Point mutants of a minibinder against Gar1

The target was the H/ACA RNA-protein complex protein Gar1 from Ferroplasmaceae.

Target sequence: MKYECQIVHKRNNEILIRINNCLNLHGKIYDSNEKAIGRITRILGPVSNPYALAYLASVDYSPEKVYVKC

Starting binder sequence: NNGPFTEEEVDEIIESLRGLIEDYRKTDSPERKRRIRENFRRSVRVFLRYAFDESKRRLVERWVDRIEDLAFSGKPEEALREAHRLLEQ

The predicted pose of the binder on its target:
Amino acid sequence: MKYECQIVHKRNNEILIRINNCLNLHGKIYDSNEKAIGRITRILGPVSNPYALAYLASVDYSPEKVYVKC
Amino acid sequence: NNGPFTEEEVDEIIESLRGLIEDYRKTDSPERKRRIRENFRRSVRVFLRYAFDESKRRLVERWVDRIEDLAFSGKPEEALREAHRLLEQ
């Protein structure tokens, strides 16, 4: 399943996103065309309200929407 | 102030950190307590690194240490108030 994530903040090739309702989170993040654009490196916060830190493949990526697979 | 997070985002981050402190209190497993404390420390570090530039890296580490100590030495609300104040910068 592909789920849209709220982008909290982006700095260079690091992006902080909220990941809600994702029981089996996969390690990649995607754009709206299902292209893999980065990888999750850290999960933060409690299971009930998690954030993810991810590493984008390029500093030039500025996606409007980011997706995860669960 | 002029940090990267809105007032609402700061409130949400603080509630996430509070959730970790609550999870810590609810478990009797020393191993789970250790993992939750490590998660809390990591989470605070990440959020503060977004709020402050690289020139303040050493200050961020000192703030992380103090917030963690407060959170798990009986002063969780003081820890959250300090985190809140710093994230509003």
């Amino acid at each position: 399943m592909k789920y849209e994530c709220q982008i909290v903040h982006k700095r260079n090739n690091e992006i902080l996103i909220r990941i809600n309702n994702c029981l089996n989170l996969h390690g990649k993040i995607y754009d709206s065309n299902e292209k893999a654009i980065g990888r999750i490196t850290r999960i933060l916060g409690p299971v009930s309200n998690p954030y993810a830190l991810a590493y984008l493949a390029s500093v030039d990526y500025s996606p409007e929407k980011v997706y995860v697979k669960c | 102030n002029n940090g990267p997070f809105t007032e609402e985002e700061v409130d949400e981050i603080i509630e996430s950190l509070r959730g970790l402190i609550e999870d810590y209190r609810k478990t009797d497993s020393p191993e789970r307590k250790r993992r939750i404390r490590e998660n809390f420390r990591r989470s605070v570090r990440v959020f503060l690194r977004y709020a402050f530039d690289e020139s303040k890296r050493r200050l961020v580490e000192r703030w992380v240490d103090r917030i963690e100590d407060l959170a798990f030495s009986g002063k969780p609300e003081e820890a959250l108030r300090e985190a809140h104040r710093l994230l509003e910068q």

Every structure and binding outcome described here was predicted by computation, and none was measured.

R49S in the binder, when compared with the starting sequence, produced tighter predicted binding. Position 49, on helix 2, formed a backbone hydrogen bond with target R11 as either arginine or serine, so the contacts did not explain the gain. Removing a long, positively charged side chain from the neighborhood of a target arginine may have helped. This mutant became the parent sequence, the design on which further mutations were made and against which they were judged.

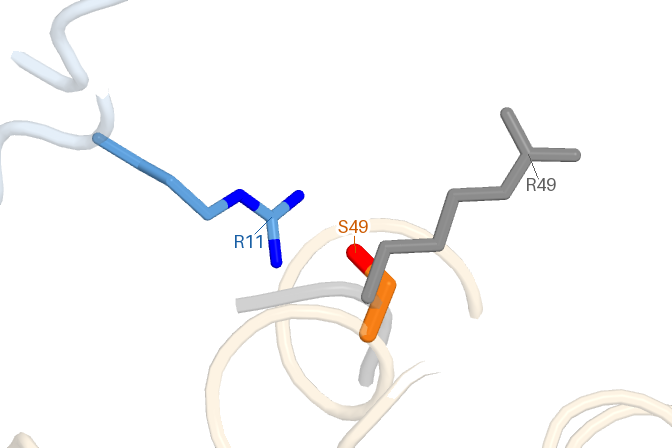
R49S beside target R11, with the old side chain in gray, the new one in orange and the target in blue. These views use one predicted model apiece and draw its polar contacts as dashes; the description keeps to bonds found in a majority of the models.

When S49W was applied to the binder, predicted binding went down sharply. The serine had supported the backbone hydrogen bond with target R11, whereas the tryptophan mutant could not be placed reliably on the target. Since serine had also outperformed arginine, the position seemed to prefer a small side chain. S49 was kept.

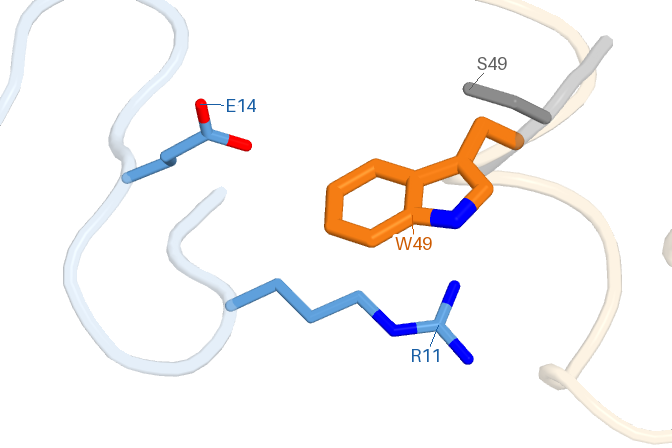
S49W shown with target R11 and E14.

The model said L20M greatly weakened the interface with the target. Both leucine and methionine at this helix 1 position lay against the target loop residues G45 and P46, but in the mutant, binder S16 no longer rested against target N49. The branched leucine may have seated the helix on this loop better than the more flexible methionine did. The parent sequence was unchanged.

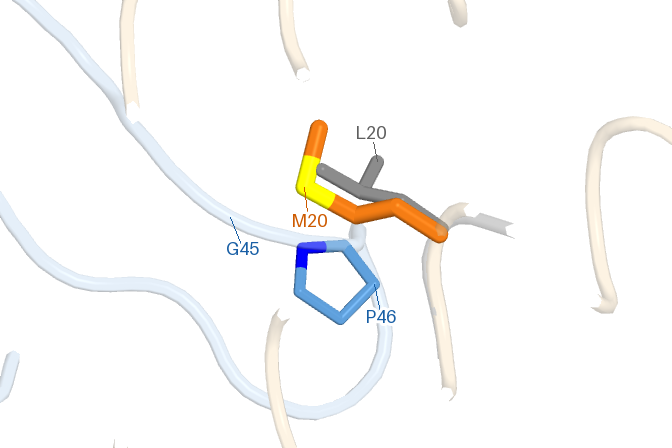
L20M next to target G45 and P46.

S43E, when compared with the parent sequence, produced much looser predicted binding. The serine on helix 2 had made a hydrogen bond to the backbone of target G45, and with glutamate no dependable arrangement of the complex emerged. A site so close to the target's main chain probably had no room for a longer, charged group. The mutation was dropped.

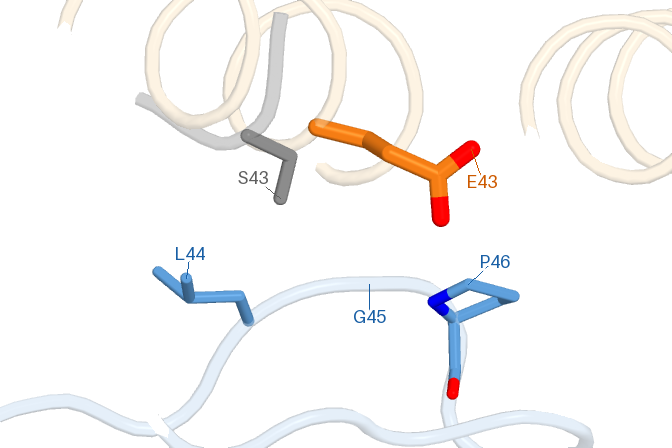
S43E with target L44, G45 and P46.

With E12N applied to the binder, predicted binding went up substantially. The glutamate on helix 1 had formed a salt bridge with target R18, while the asparagine simply lay against that arginine. Binder E9, one turn away, took over the salt bridge and also gained a contact with target V8 and a hydrogen bond to target Y51. A close approach between two positive charges, binder R42 and target R42, disappeared as well. The benefit plausibly came from this wider rearrangement, with E9 the better placed partner for the target's R18. E12N joined R49S in the parent sequence.

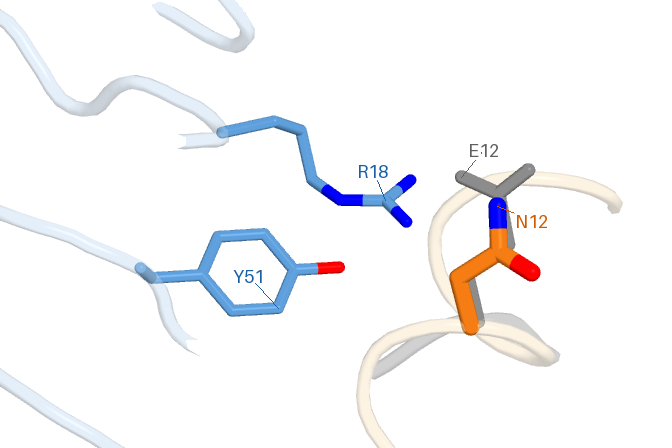
E12N near target R18 and Y51.

According to the model, N12M weakened the interface severely. Methionine still leaned on target R18, as asparagine had, but binder E9 lost its close fit against target Y51. Taken with the glutamate result, this suggested that a short, neutral, polar residue at position 12 best allowed E9 to settle into place. N12 stayed.

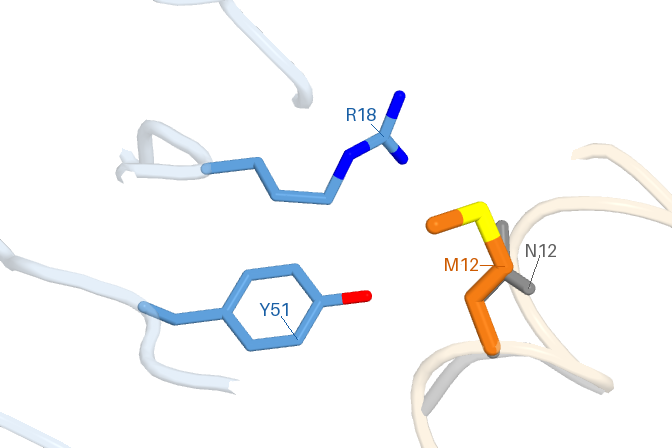
N12M near target R18 and Y51.

N39V produced far looser predicted binding than the parent sequence. The asparagine on helix 2 had been hydrogen bonded to the backbone of target G45, and the valine mutant had no well-defined position on the target. A valine side chain cannot make a hydrogen bond, so the loss of that anchor was a likely cause. The mutation was not carried forward.

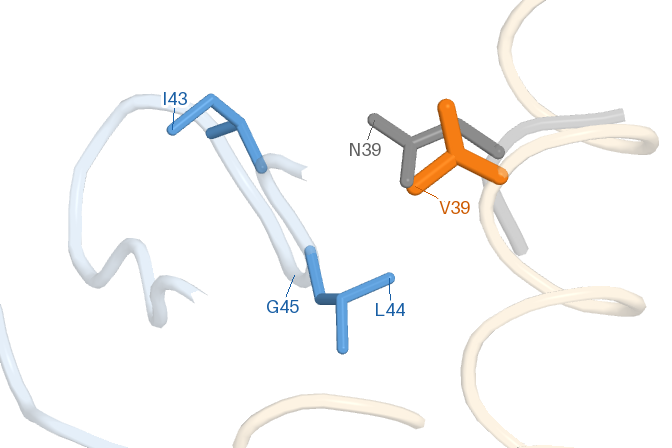
N39V alongside target I43, L44 and G45.

When E9Y was introduced, predicted binding fell steeply. Tyrosine at this helix 1 position kept the contact with target V8 but gave up the glutamate's salt bridge with target R18, along with its hydrogen bond and packing with target Y51. On helix 2, binder R42 lost its hydrogen bond to the backbone of target I43 and again came near the like charge of target R42. An aromatic ring apparently could not replace the carboxylate in this polar network, and E9 was retained.

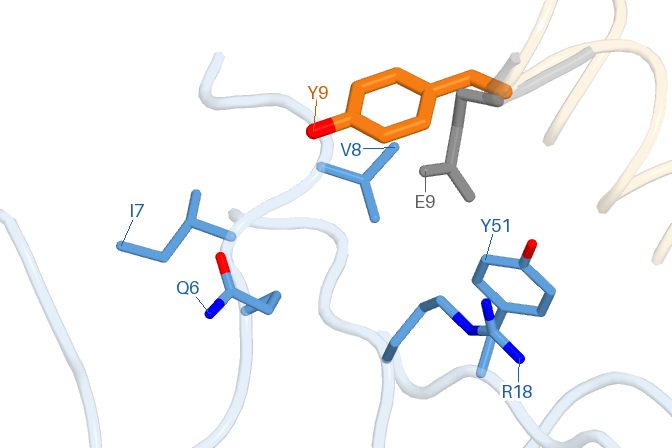
E9Y among target Q6, V8, R18 and Y51.

The model indicated that V46W weakened the interface considerably. Valine on helix 2 had nestled against target L44 and L53. Tryptophan touched both and also reached target R42, but the hydrogen bond from binder R42 to the backbone of target I43 was lost. The large ring probably crowded a hydrophobic patch that valine already filled adequately. The parent sequence kept V46.

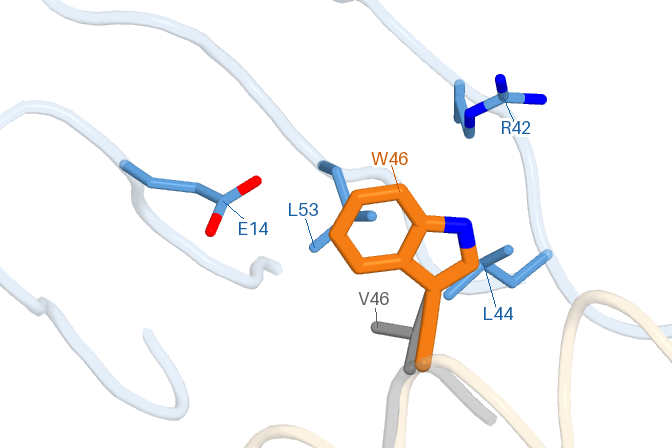
V46W with target R42, L44 and L53.

Y50W, when compared with the parent sequence, produced roughly equivalent predicted binding. Tyrosine on helix 2 had lain across target H9, R11, L16 and L53 and formed a hydrogen bond with target E14. Tryptophan covered the same residues and spread to target K10 and I15, but the hydrogen bond was gone and binder V46 lost touch with target L53. The gains and losses seemed to cancel, and the mutation was not adopted.

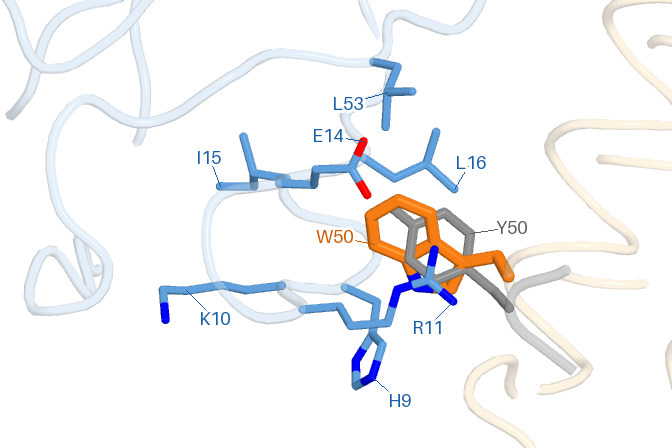
Y50W against target H9, K10, R11, E14, I15, L16 and L53.

With E9S in the binder, predicted binding went down. Serine only grazed target Q6, V8 and Y51, and it made neither the salt bridge with target R18 nor the hydrogen bond to target Y51. A large and a small neutral replacement had now both fared worse, which pointed to a need for the charge and reach of glutamate. E9 remained.

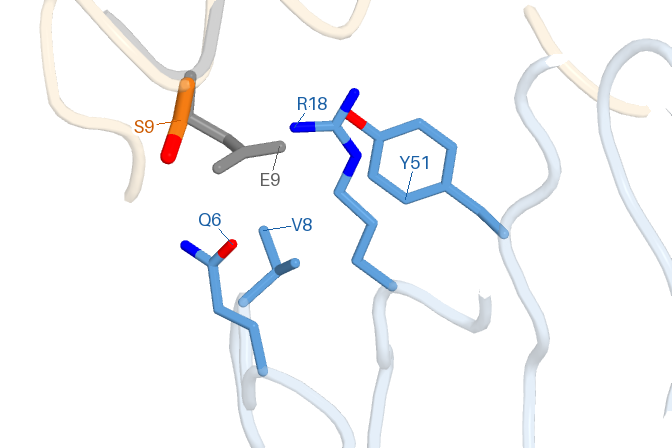
E9S among target Q6, V8, R18 and Y51.

The model said S16Q greatly weakened the interface. Serine on helix 1 had been tucked against target N49 and Y51, with a hydrogen bond to the backbone of that asparagine. No trustworthy binding geometry was found for the mutant. Glutamine can also form hydrogen bonds, so its extra length was the more likely problem. The mutation was set aside.

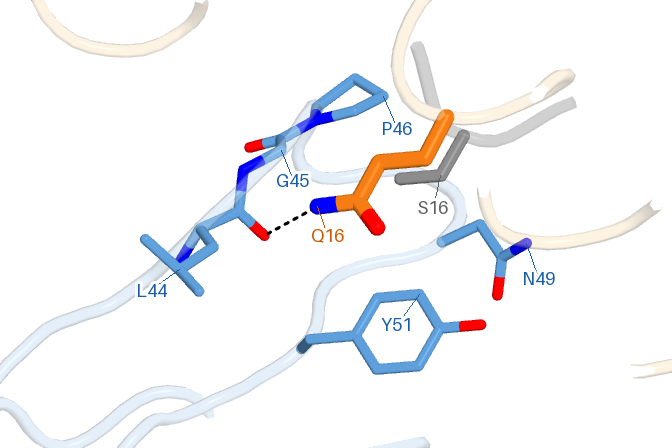
S16Q with target G45, P46, N49 and Y51.

Y50F produced tighter predicted binding than the parent sequence. Removing the hydroxyl ended the hydrogen bond to target E14, but the ring sat against that residue and still covered target H9, R11, L16 and L53. Elsewhere, binder F47 gained a contact with target L44, and binder F52, in the loop after helix 2, gained a backbone hydrogen bond with target R11. The trimmer ring may have let this end of the helix settle more closely than tyrosine or tryptophan allowed. Y50F was added to the parent sequence.

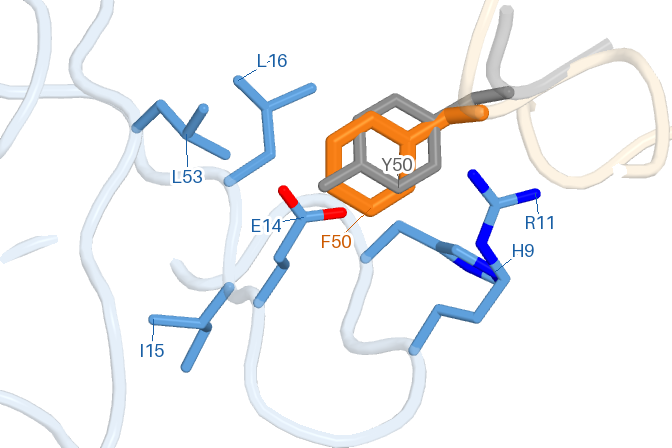
Y50F against target H9, R11, E14, L16 and L53.

When G19I was applied, predicted binding went down. Glycine on helix 1 had only brushed target P46, and isoleucine made fuller contact with it. However, binder S16 lost its contact with target Y51, as did binder F47 with target L44. The added bulk may have propped the binder away from the target at those sites. G19 was kept.

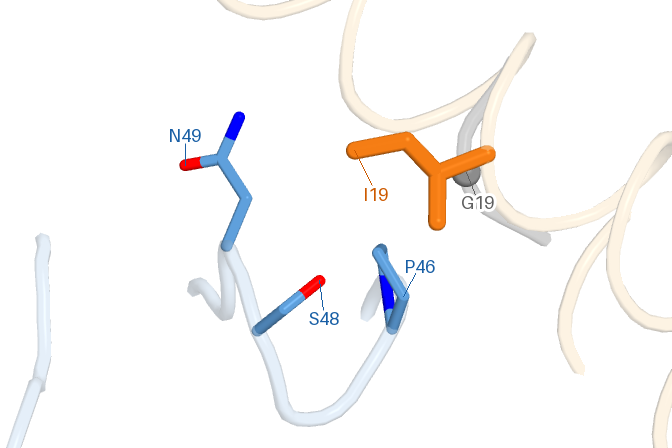
G19I beside target P46, S48 and N49.

In the model, I13M left the strength of the interface about the same. Isoleucine on helix 1 had rested against target Y51, and methionine did likewise while adding a backbone hydrogen bond with it. The contact between binder F47 and target L44 was lost, perhaps offsetting that addition. The parent sequence retained I13.

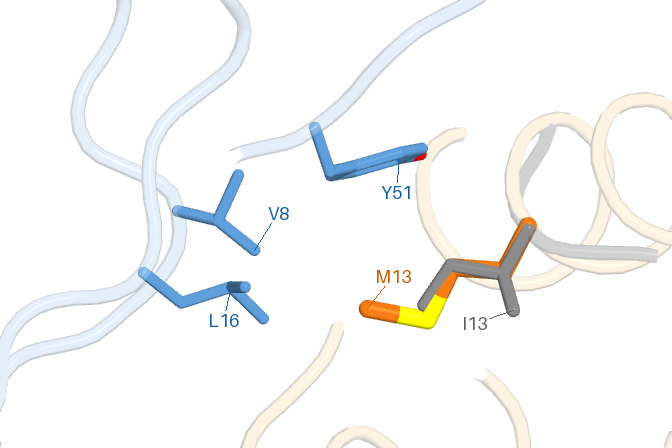
I13M with target V8, L16 and Y51.

E15G, when compared with the parent sequence, produced essentially equivalent predicted binding. This helix 1 position made only glancing contact with target N49 before and after the mutation, although binder N12 gained a backbone hydrogen bond with that same residue. The glutamate side chain appeared to contribute little to the interface. With no clear advantage, the mutation was not kept.

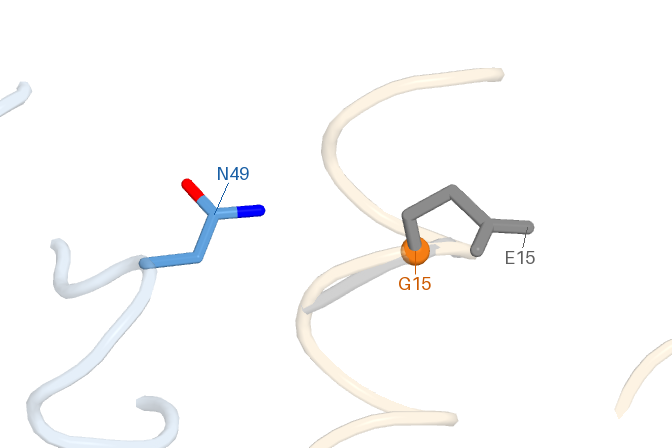
E15G near target N49.

With F50E applied, predicted binding dropped a long way. Phenylalanine had spanned target H9, R11, E14, L16 and L53, whereas glutamate held on to H9 alone and brought its negative charge close to target E14. Lost hydrophobic contact and charge repulsion probably both contributed. F50 stayed.

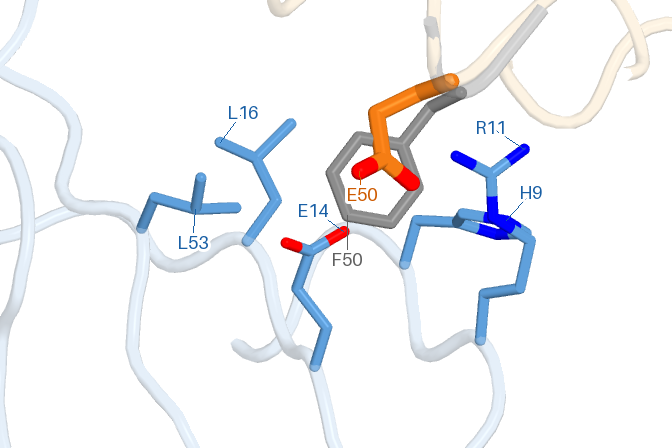
F50E with target H9, R11, E14, L16 and L53.

The model said S16Y weakened the interface severely. Serine had fitted against target N49 and Y51 and bonded to the N49 backbone, but the tyrosine mutant could not be positioned with any certainty. As with glutamine, the likeliest reading was that the side chain was too large for the space beside the target loop. The mutation was discarded.

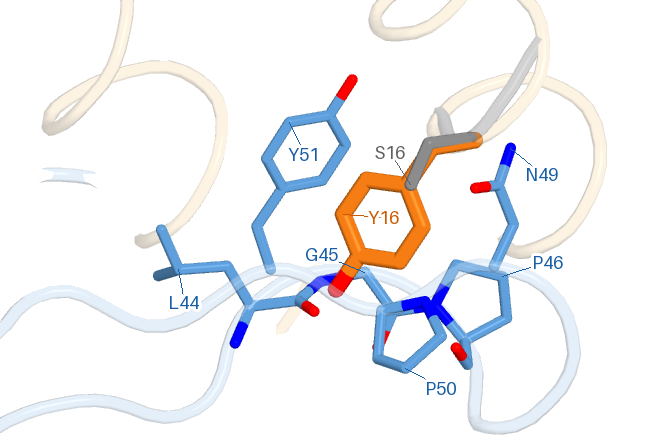
S16Y laid onto the pose of the parent sequence, with target G45, P46, N49, P50 and Y51.

The best design overall carried R49S, E12N and Y50F. It had a confidently modelled interface and was predicted to bind far better than the starting sequence.

Final binder sequence: NNGPFTEEEVDNIIESLRGLIEDYRKTDSPERKRRIRENFRRSVRVFLSFAFDESKRRLVERWVDRIEDLAFSGKPEEALREAHRLLEQ

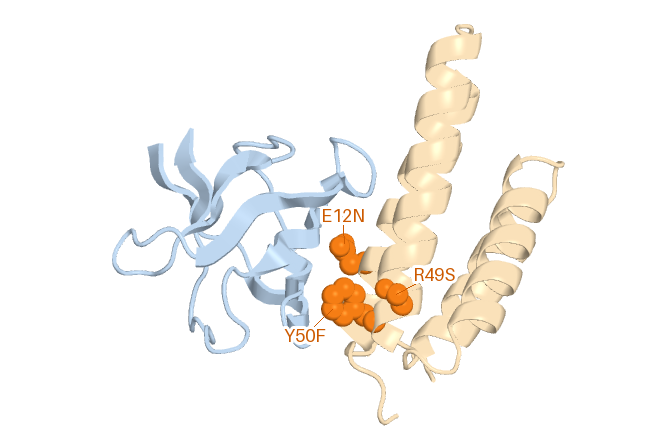
The whole final complex, with the target in pale blue, the binder in pale orange and the side chains that differ from the start as orange spheres.

Against this target, the predictions favored a binder whose helix 2 laid hydrophobic side chains of moderate size on the Gar1 strands. Binder V46, F47 and F50 together covered target L16, L44 and L53, while binder P4 and F5 added contacts around target V8 and H9. Position 50 did best with phenylalanine, tolerated tyrosine or tryptophan, and did poorly with an acid next to target E14. Valine was much preferred to tryptophan at position 46. Serine was the best residue tried at position 49, where the link to target R11 was a backbone hydrogen bond.

Along the target loop from G45 to N49, the predictions favored short polar side chains that could bond to the main chain, namely binder S16, N39 and S43, with leucine at binder position 20 resting on target G45 and P46. Around target R18 and Y51, they favored glutamate at binder position 9 with a neutral asparagine at position 12. Positions 13 and 15 each tolerated the one substitution tried. The changes to avoid were added bulk at positions 16, 19, 43, 46 and 49, methionine at 12 or 20, and removal of the hydrogen-bonding side chain at 39 or the carboxylate at 9. Extra contact at a mutated residue brought no predicted benefit in the mutants where it cost contacts elsewhere in the interface.